Interviewer: The target is a bacterial GIY-YIG nuclease family protein: MTTEKRKQLKDAYRDRHPEMGVLFFRCTPTSETFLMSATDIPAKFNHLRFQLADGLCPNKRLQELWKEYGEAAFETGTVKTLKYDDPNADHTEDLELLLELCLLDDPSSQRLWK

The starting binder is a nanobody, numbered sequentially along its chain: QVQLVESGGGLVQAGDSLRLSCAASGLTISTYDFGWFRQAPGREREFVASIRDNGVIRYGTDSVKGRFAISRDNAKNTMYLQMNSLKPEDTAVYYCAAFRYDRDNSLYVYWGQGTQVTVSS

A model of the two together, with the target as the first chain:
């Protein structure tokens, strides 16, 4: 791979706009719903599923449910997204606002991270 | 250009009341939802209260509910937070936010610069 192609790939990755917002895990048998914000929802899902498979998820309740019922018993997806122009800007405050709004809209939900 | 400006903060004693204002320019508040957030030193910004464009009001915790009241005056393009029975733990910078969702359920948000509220015991 040439130096020019490497730079082009870096620029494309830097400028990509992954889905940013609030994701959910819902344990269908118990109706327990866990929410968290993410700057890159697909990447966060991959990371969380890896942690859950290895028994290393920091959320004890979610890890217990995953062990008891298995992955097939969970629904996962995006609740809402954040509109943004610059993927490299700091979106922490906007994402916290969005997460709070999502929690308010579903009183049965809880934070995946405290 | 959209601008939100908070005012009404200050130093008060426990048990006192304050009314915060958030004056908007560059947007018409009747088409937006609004919220108040606060941030104490060394802590993350936390939700205090919101009022939707349809009038639905929500509060962050039970201790805020019953002491604080969010409202808006569309004619003045201004939102308010009435804070009663203030406690030292209410000490924070208070921020207003204007927000709405587009057709794709994506959030647009504007923030004010904040006003300091300090409650001494």
């Amino acid at each position: 791979m040439t130096t020019e192609k490497r730079k082009q790939l870096k620029d494309a990755y830097r400028d990509r706009h992954p889905e940013m917002g609030v994701l959910f895990f819902r344990c269908t048998p118990t109706s327990e719903t866990f929410l968290m914000s993410a700057t890159d929802i697909p990447a966060k899902f991959n990371h969380l599923r890896f942690q859950l498979a290895d028994g290393l998820c920091p959320n004890k309740r979610l890890q217990e449910l995953w062990k008891e019922y298995g992955e097939a018993a969970f629904e996962t997806g995006t609740v809402k997204t954040l509109k943004y122009d610059d993927p490299n800007a700091d979106h922490t405050e906007d994402l916290e606002l969005l997460l709070e709004l999502c929690l308010l809209d579903d009183p049965s939900s809880q934070r995946l991270w405290k | 250009q959209v601008q939100l400006v908070e005012s009404g903060g200050g130093l008060v004693q426990a048990g006192d009341s304050l009314r915060l204002s958030c004056a908007a320019s560059g947007l018409t508040i009747s088409t937006y939802d609004f919220g108040w957030f606060r941030q104490a030193p060394g802590r993350e910004r936390e939700f205090v209260a919101s009022i939707r464009d349809n009038g639905v009001i929500r509060y962050g915790t039970d201790s805020v509910k019953g002491r604080f009241a969010i409202s808006r005056d569309n004619a003045k393009n201004t939102m308010y937070l009435q804070m009663n029975s203030l406690k030292p733990e209410d000490t924070a910078v208070y921020y207003c936010a204007a927000f709405r969702y587009d057709r794709d359920n994506s959030l647009y948000v504007y923030w004010g610069q904040g006003t300091q509220v300090t409650v001494s015991s």

Designer: All structures and outcomes here are computed predictions, not measurements.

Interviewer: Are the binder edits Y101->D and N105->D, both in CDR3, predicted to strengthen or weaken binding?

Designer: Predicted to weaken it greatly. In the parent sequence, Y101 rests against target K80 and L98, while N105 touches K80 and pairs backbones with target T81. The edited binder cannot be placed reliably, so its contacts are unknown.

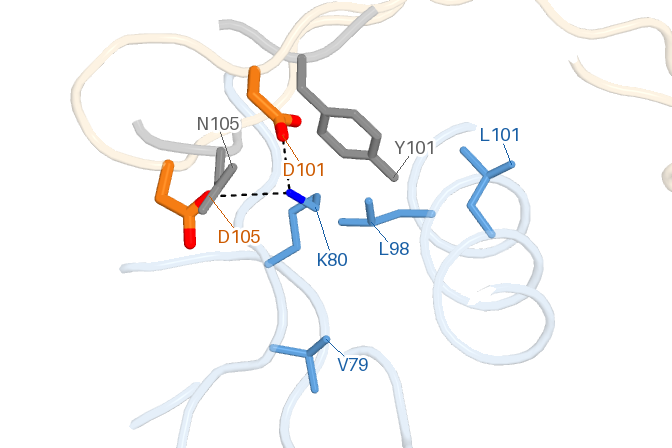
Y101->D and N105->D near target K80 and L98, with old side chains gray, new ones orange and target residues blue. Dashes in these pictures mark polar contacts in a single prediction; some don't hold up in repeat predictions, and the text doesn't count them.

Interviewer: Does Y101->V with N105->D reduce affinity?

Designer: Yes, predicted affinity falls sharply, again without a dependable pose. Valine may be too short to replace the ring, though the shared N105->D could also be responsible.

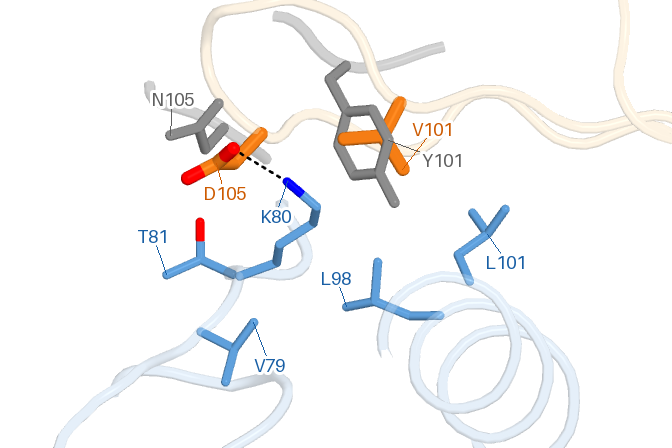
Y101->V and N105->D near target K80, T81 and L98.

Interviewer: Does Y101->D with L107->F help or hurt?

Designer: It hurts predicted binding. The binder's L107, also in CDR3, pairs backbones with target T81 and K83 and nestles against L82, L97 and L98. Where phenylalanine would sit is uncertain.

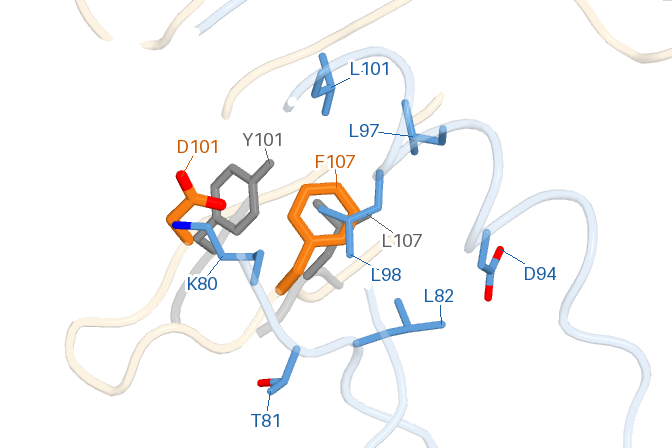
Y101->D and L107->F near target K80, L82, L97 and L98.

Interviewer: Would Y101->E with L107->W leave binding unaffected?

Designer: No, predicted binding drops steeply, and no clear pose emerges. A charge beside the target's leucines and a bulky ring among them could both be costly.

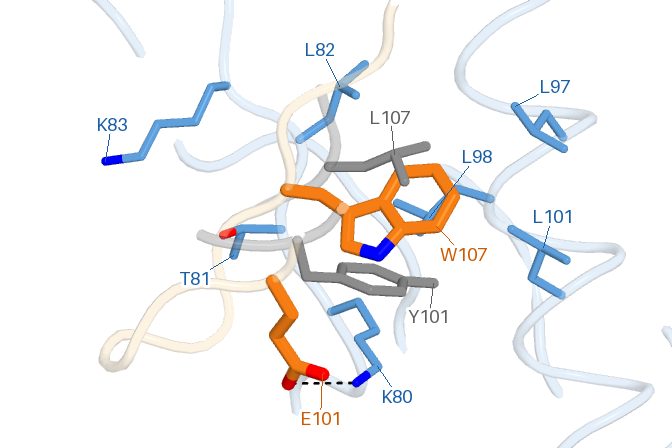
Y101->E and L107->W near target K80, L82 and L98.

Interviewer: Should R58->D in CDR2, with L107->Y, strengthen or weaken binding?

Designer: It is predicted to weaken it. The binder's R58 lies against target L104, which a short aspartate might not reach, but the new arrangement is too uncertain to tell.

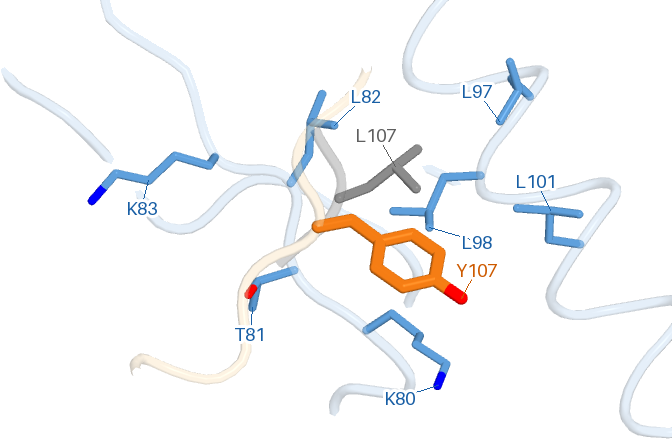
L107->Y near target L82, L97 and L98.

Interviewer: Does D102->E with L107->Y lower affinity?

Designer: Yes, modelled affinity decreases greatly. In CDR3, D102 forms a salt bridge with target K83. Glutamate keeps that charge, yet no reliable pose results. Every design with a ring at binder position 107 fares worse, suggesting crowding, although each carries a second edit.

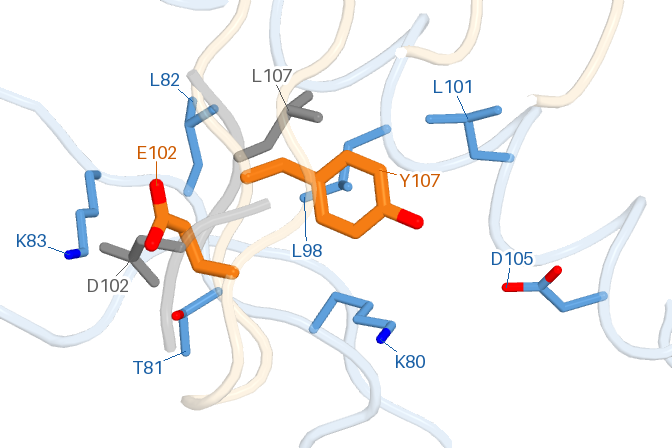
D102->E and L107->Y near target L82, K83 and L98.

Interviewer: Do Y101->F and S106->T in CDR3 help or hurt?

Designer: They help predicted binding, and this becomes the parent sequence. F101 keeps target K80 and L98 and adds target L101. T106 retains serine's hydrogen bond to target T81 and contact with K83, and adds L82. Elsewhere, binder R58 gains a salt bridge with target D105. Dropping a hydroxyl and adding a methyl plausibly suit this leucine-rich surface, but neither edit is isolated.

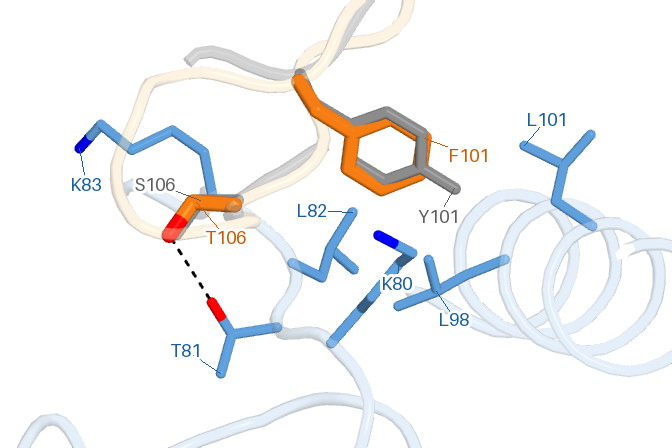
Y101->F and S106->T near target T81, L82, L98 and L101.

Interviewer: Would binding be unchanged by F101->S with Y108->L?

Designer: No, it is expected to drop sharply. Serine removes the ring covering target K80, L98 and L101, and leucine replaces a CDR3 tyrosine that leans on target K83. The new contacts cannot be assigned with confidence.

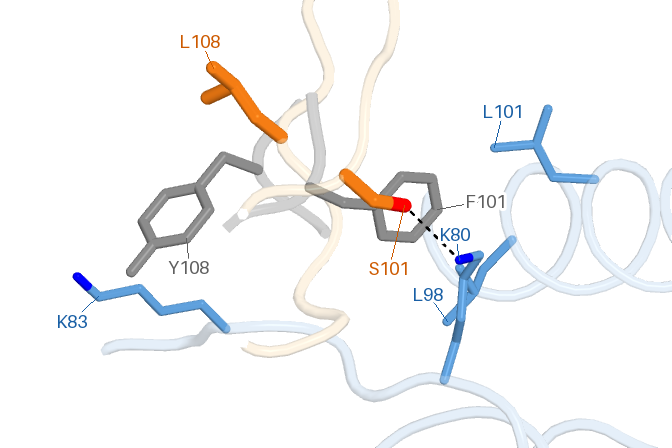
F101->S and Y108->L near target K80, K83, L98 and L101.

Interviewer: Is R58->E with L107->I predicted to strengthen or weaken binding?

Designer: Predicted to weaken it. E58 still touches target L104 but loses arginine's hydrogen bond to that backbone and its salt bridge with target D105, which binder R52 takes over. I107 keeps leucine's contacts, while binder N105 and V109 stop packing against target K80 and D94, respectively. Charge reversal near an acidic helix may contribute.

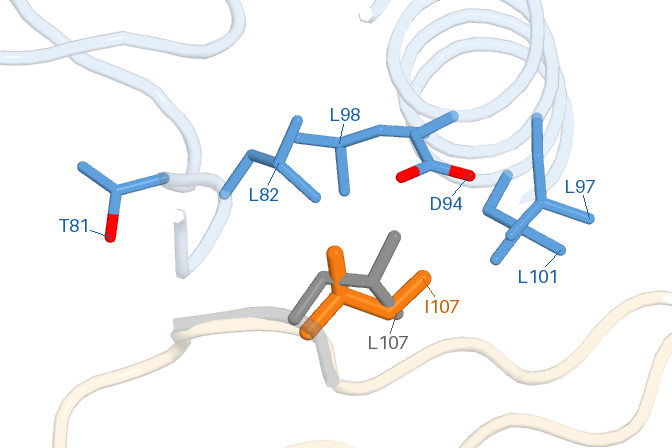
L107->I near target L82, L97 and L98.

Interviewer: Does F34->L in CDR1, with L107->M, reduce affinity?

Designer: No, predicted affinity increases, and both edits join the parent sequence. Binder position 34 has no stable target contact before or after. M107 keeps the backbone bonds and the contacts with target L97 and L98, but loses L82. The contacts don't explain the gain.

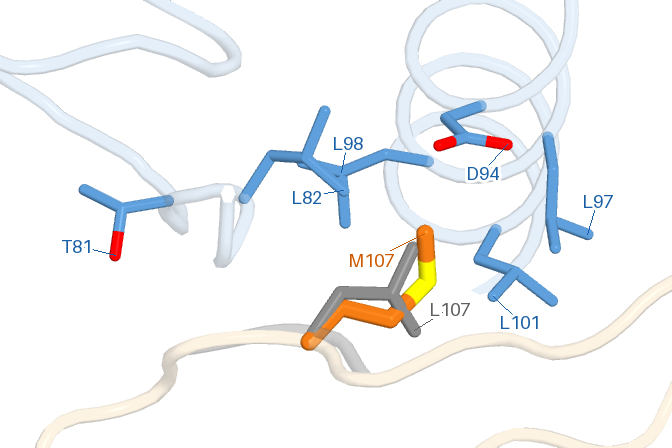
L107->M near target L82, L97 and L98.

Interviewer: Do T31->N in CDR1 and F99->Y in CDR3 help or hurt?

Designer: They help in the prediction, so both are carried forward. Neither residue at binder position 31 steadily engages the target, and Y99 covers target L97 and L101 as phenylalanine does. Again, the contacts offer no clear reason.

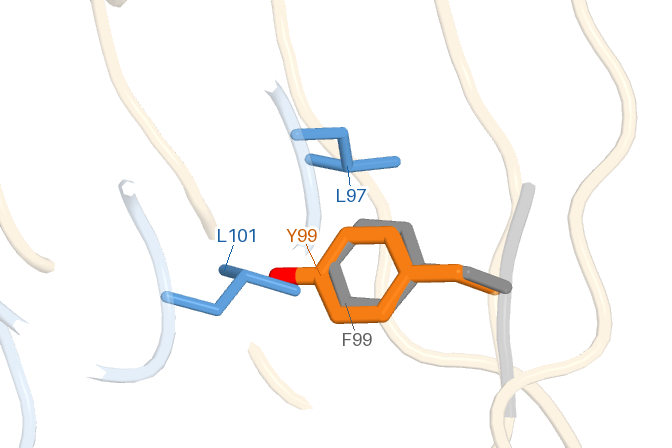
F99->Y near target L97 and L101.

Interviewer: Would N105->G with V109->S, both in CDR3, leave binding unaffected?

Designer: No, computed binding falls greatly. G105 keeps the backbone bond to target T81 but loses K80. S109 trades valine's packing against target D94 and L97 for a hydrogen bond to D94, and binder T106 loses target L82. The new bond probably cannot repay the lost packing.

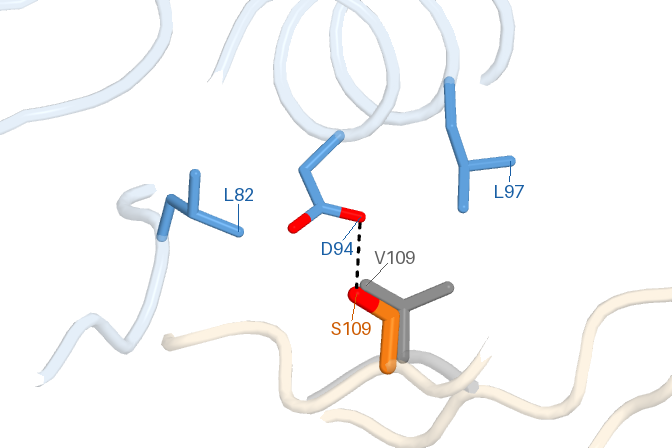
V109->S near target L82, D94 and L97.

Interviewer: Should Y99->F with V109->I strengthen or weaken binding?

Designer: It is predicted to weaken it greatly. Both positions keep their partners, and binder M107 even gains target L82, so the contacts leave this unexplained. The missing hydroxyl, the larger isoleucine or both could matter.

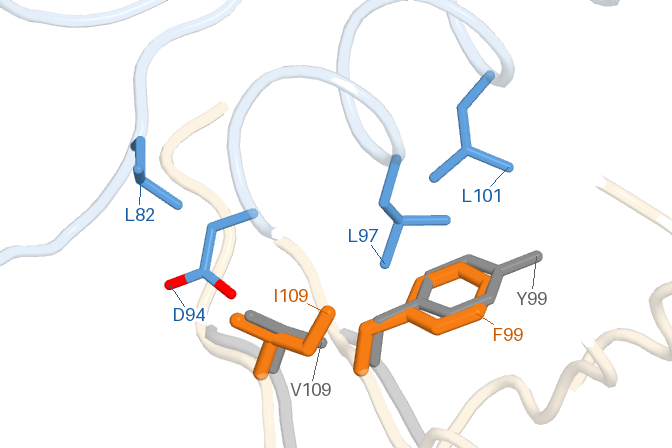
Y99->F and V109->I near target D94, L97 and L101.

Interviewer: Does R58->Y with M107->L reduce affinity?

Designer: Yes, predicted affinity drops steeply. Y58 loses arginine's hold on target L104 and D105, although binder R52 picks up the salt bridge. L107 keeps methionine's contacts and regains target L82. As with R58->E, the substitute bridge may not be enough, but giving up methionine could also hurt.

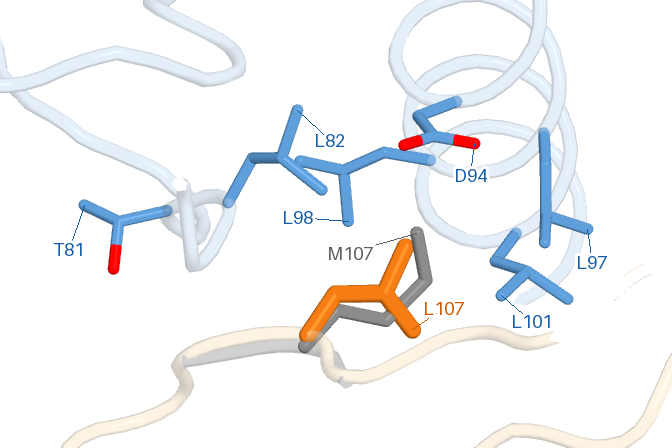
M107->L near target L82, L97 and L98.

Interviewer: Does F101->V with V109->I help or hurt?

Designer: It hurts predicted binding badly. V101 touches only target K80, losing L98 and L101. I109 adds target L82, binder M107 reaches target L101, and binder N105 gains hydrogen bonds to target V79 and T81. The lost ring is a plausible cause, but V109->I also appears in another much weaker prediction.

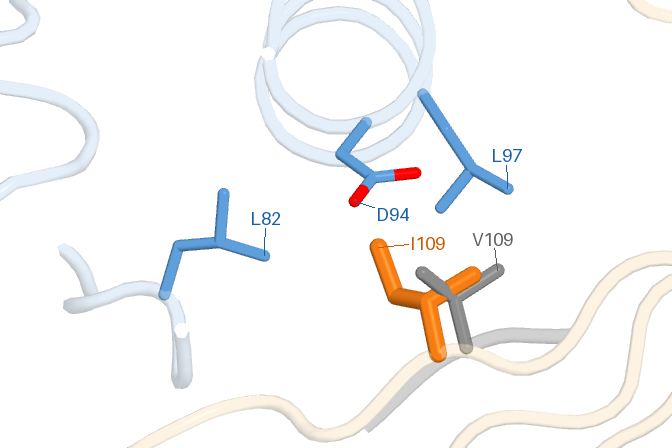
V109->I near target L82, D94 and L97.

Interviewer: Would F101->Q with M107->L leave binding as it is?

Designer: No, modelled binding is far weaker. Q101 touches and hydrogen-bonds to target K80 but abandons L98 and L101. L107 adds target L82 and L101, and binder N105 bonds to the backbone of target V79. These gains apparently cannot replace a ring over the leucines, though the two edits' effects cannot be separated.

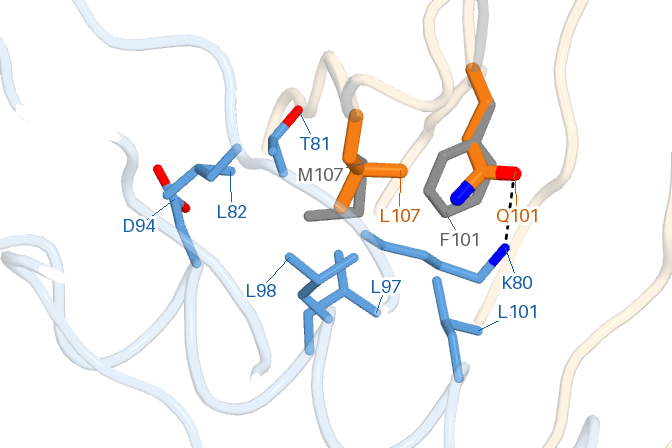
F101->Q and M107->L near target K80, L82, L98 and L101.

Interviewer: Which design is best overall?

Designer: The one carrying T31->N, F34->L, F99->Y, Y101->F, S106->T and L107->M. It has a confidently modelled interface and is predicted to bind far better than the start: QVQLVESGGGLVQAGDSLRLSCAASGLTISNYDLGWFRQAPGREREFVASIRDNGVIRYGTDSVKGRFAISRDNAKNTMYLQMNSLKPEDTAVYYCAAYRFDRDNTMYVYWGQGTQVTVSS

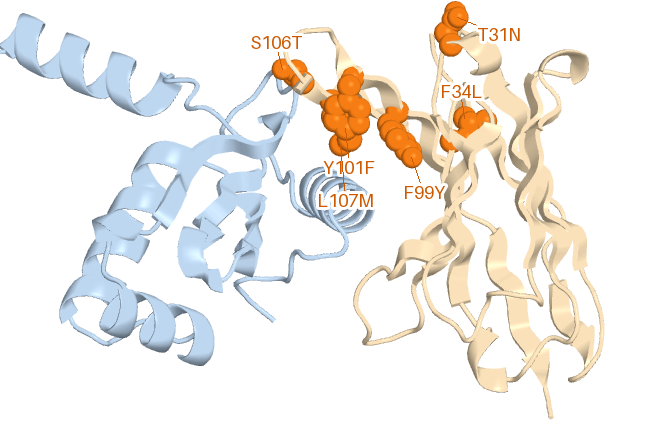
The whole final complex, with the target pale blue, the binder pale orange and side chains that differ from the start as orange spheres.

Interviewer: What does this target want from a binder?

Designer: The predictions favor nonpolar cover for the target's helical L97, L98 and L101, supplied by binder rings Y99 and F101, flexible M107 and compact V109. They also favor backbone pairing from binder N105 and M107 to the target's T81 to K83 stretch, with binder T106 and Y108 alongside. Framework residues F37, R45, F47 and W111 line the helix, while the binder's long, positive R58 reaches target L104 and D105.

Because the edits come in pairs, single-position rules remain inferences. On the binder, the predictions disfavor small or polar nonaromatic residues at 101, rings at 107, acids or tyrosine at 58, aspartate or glycine at 105, and serine or isoleucine at 109.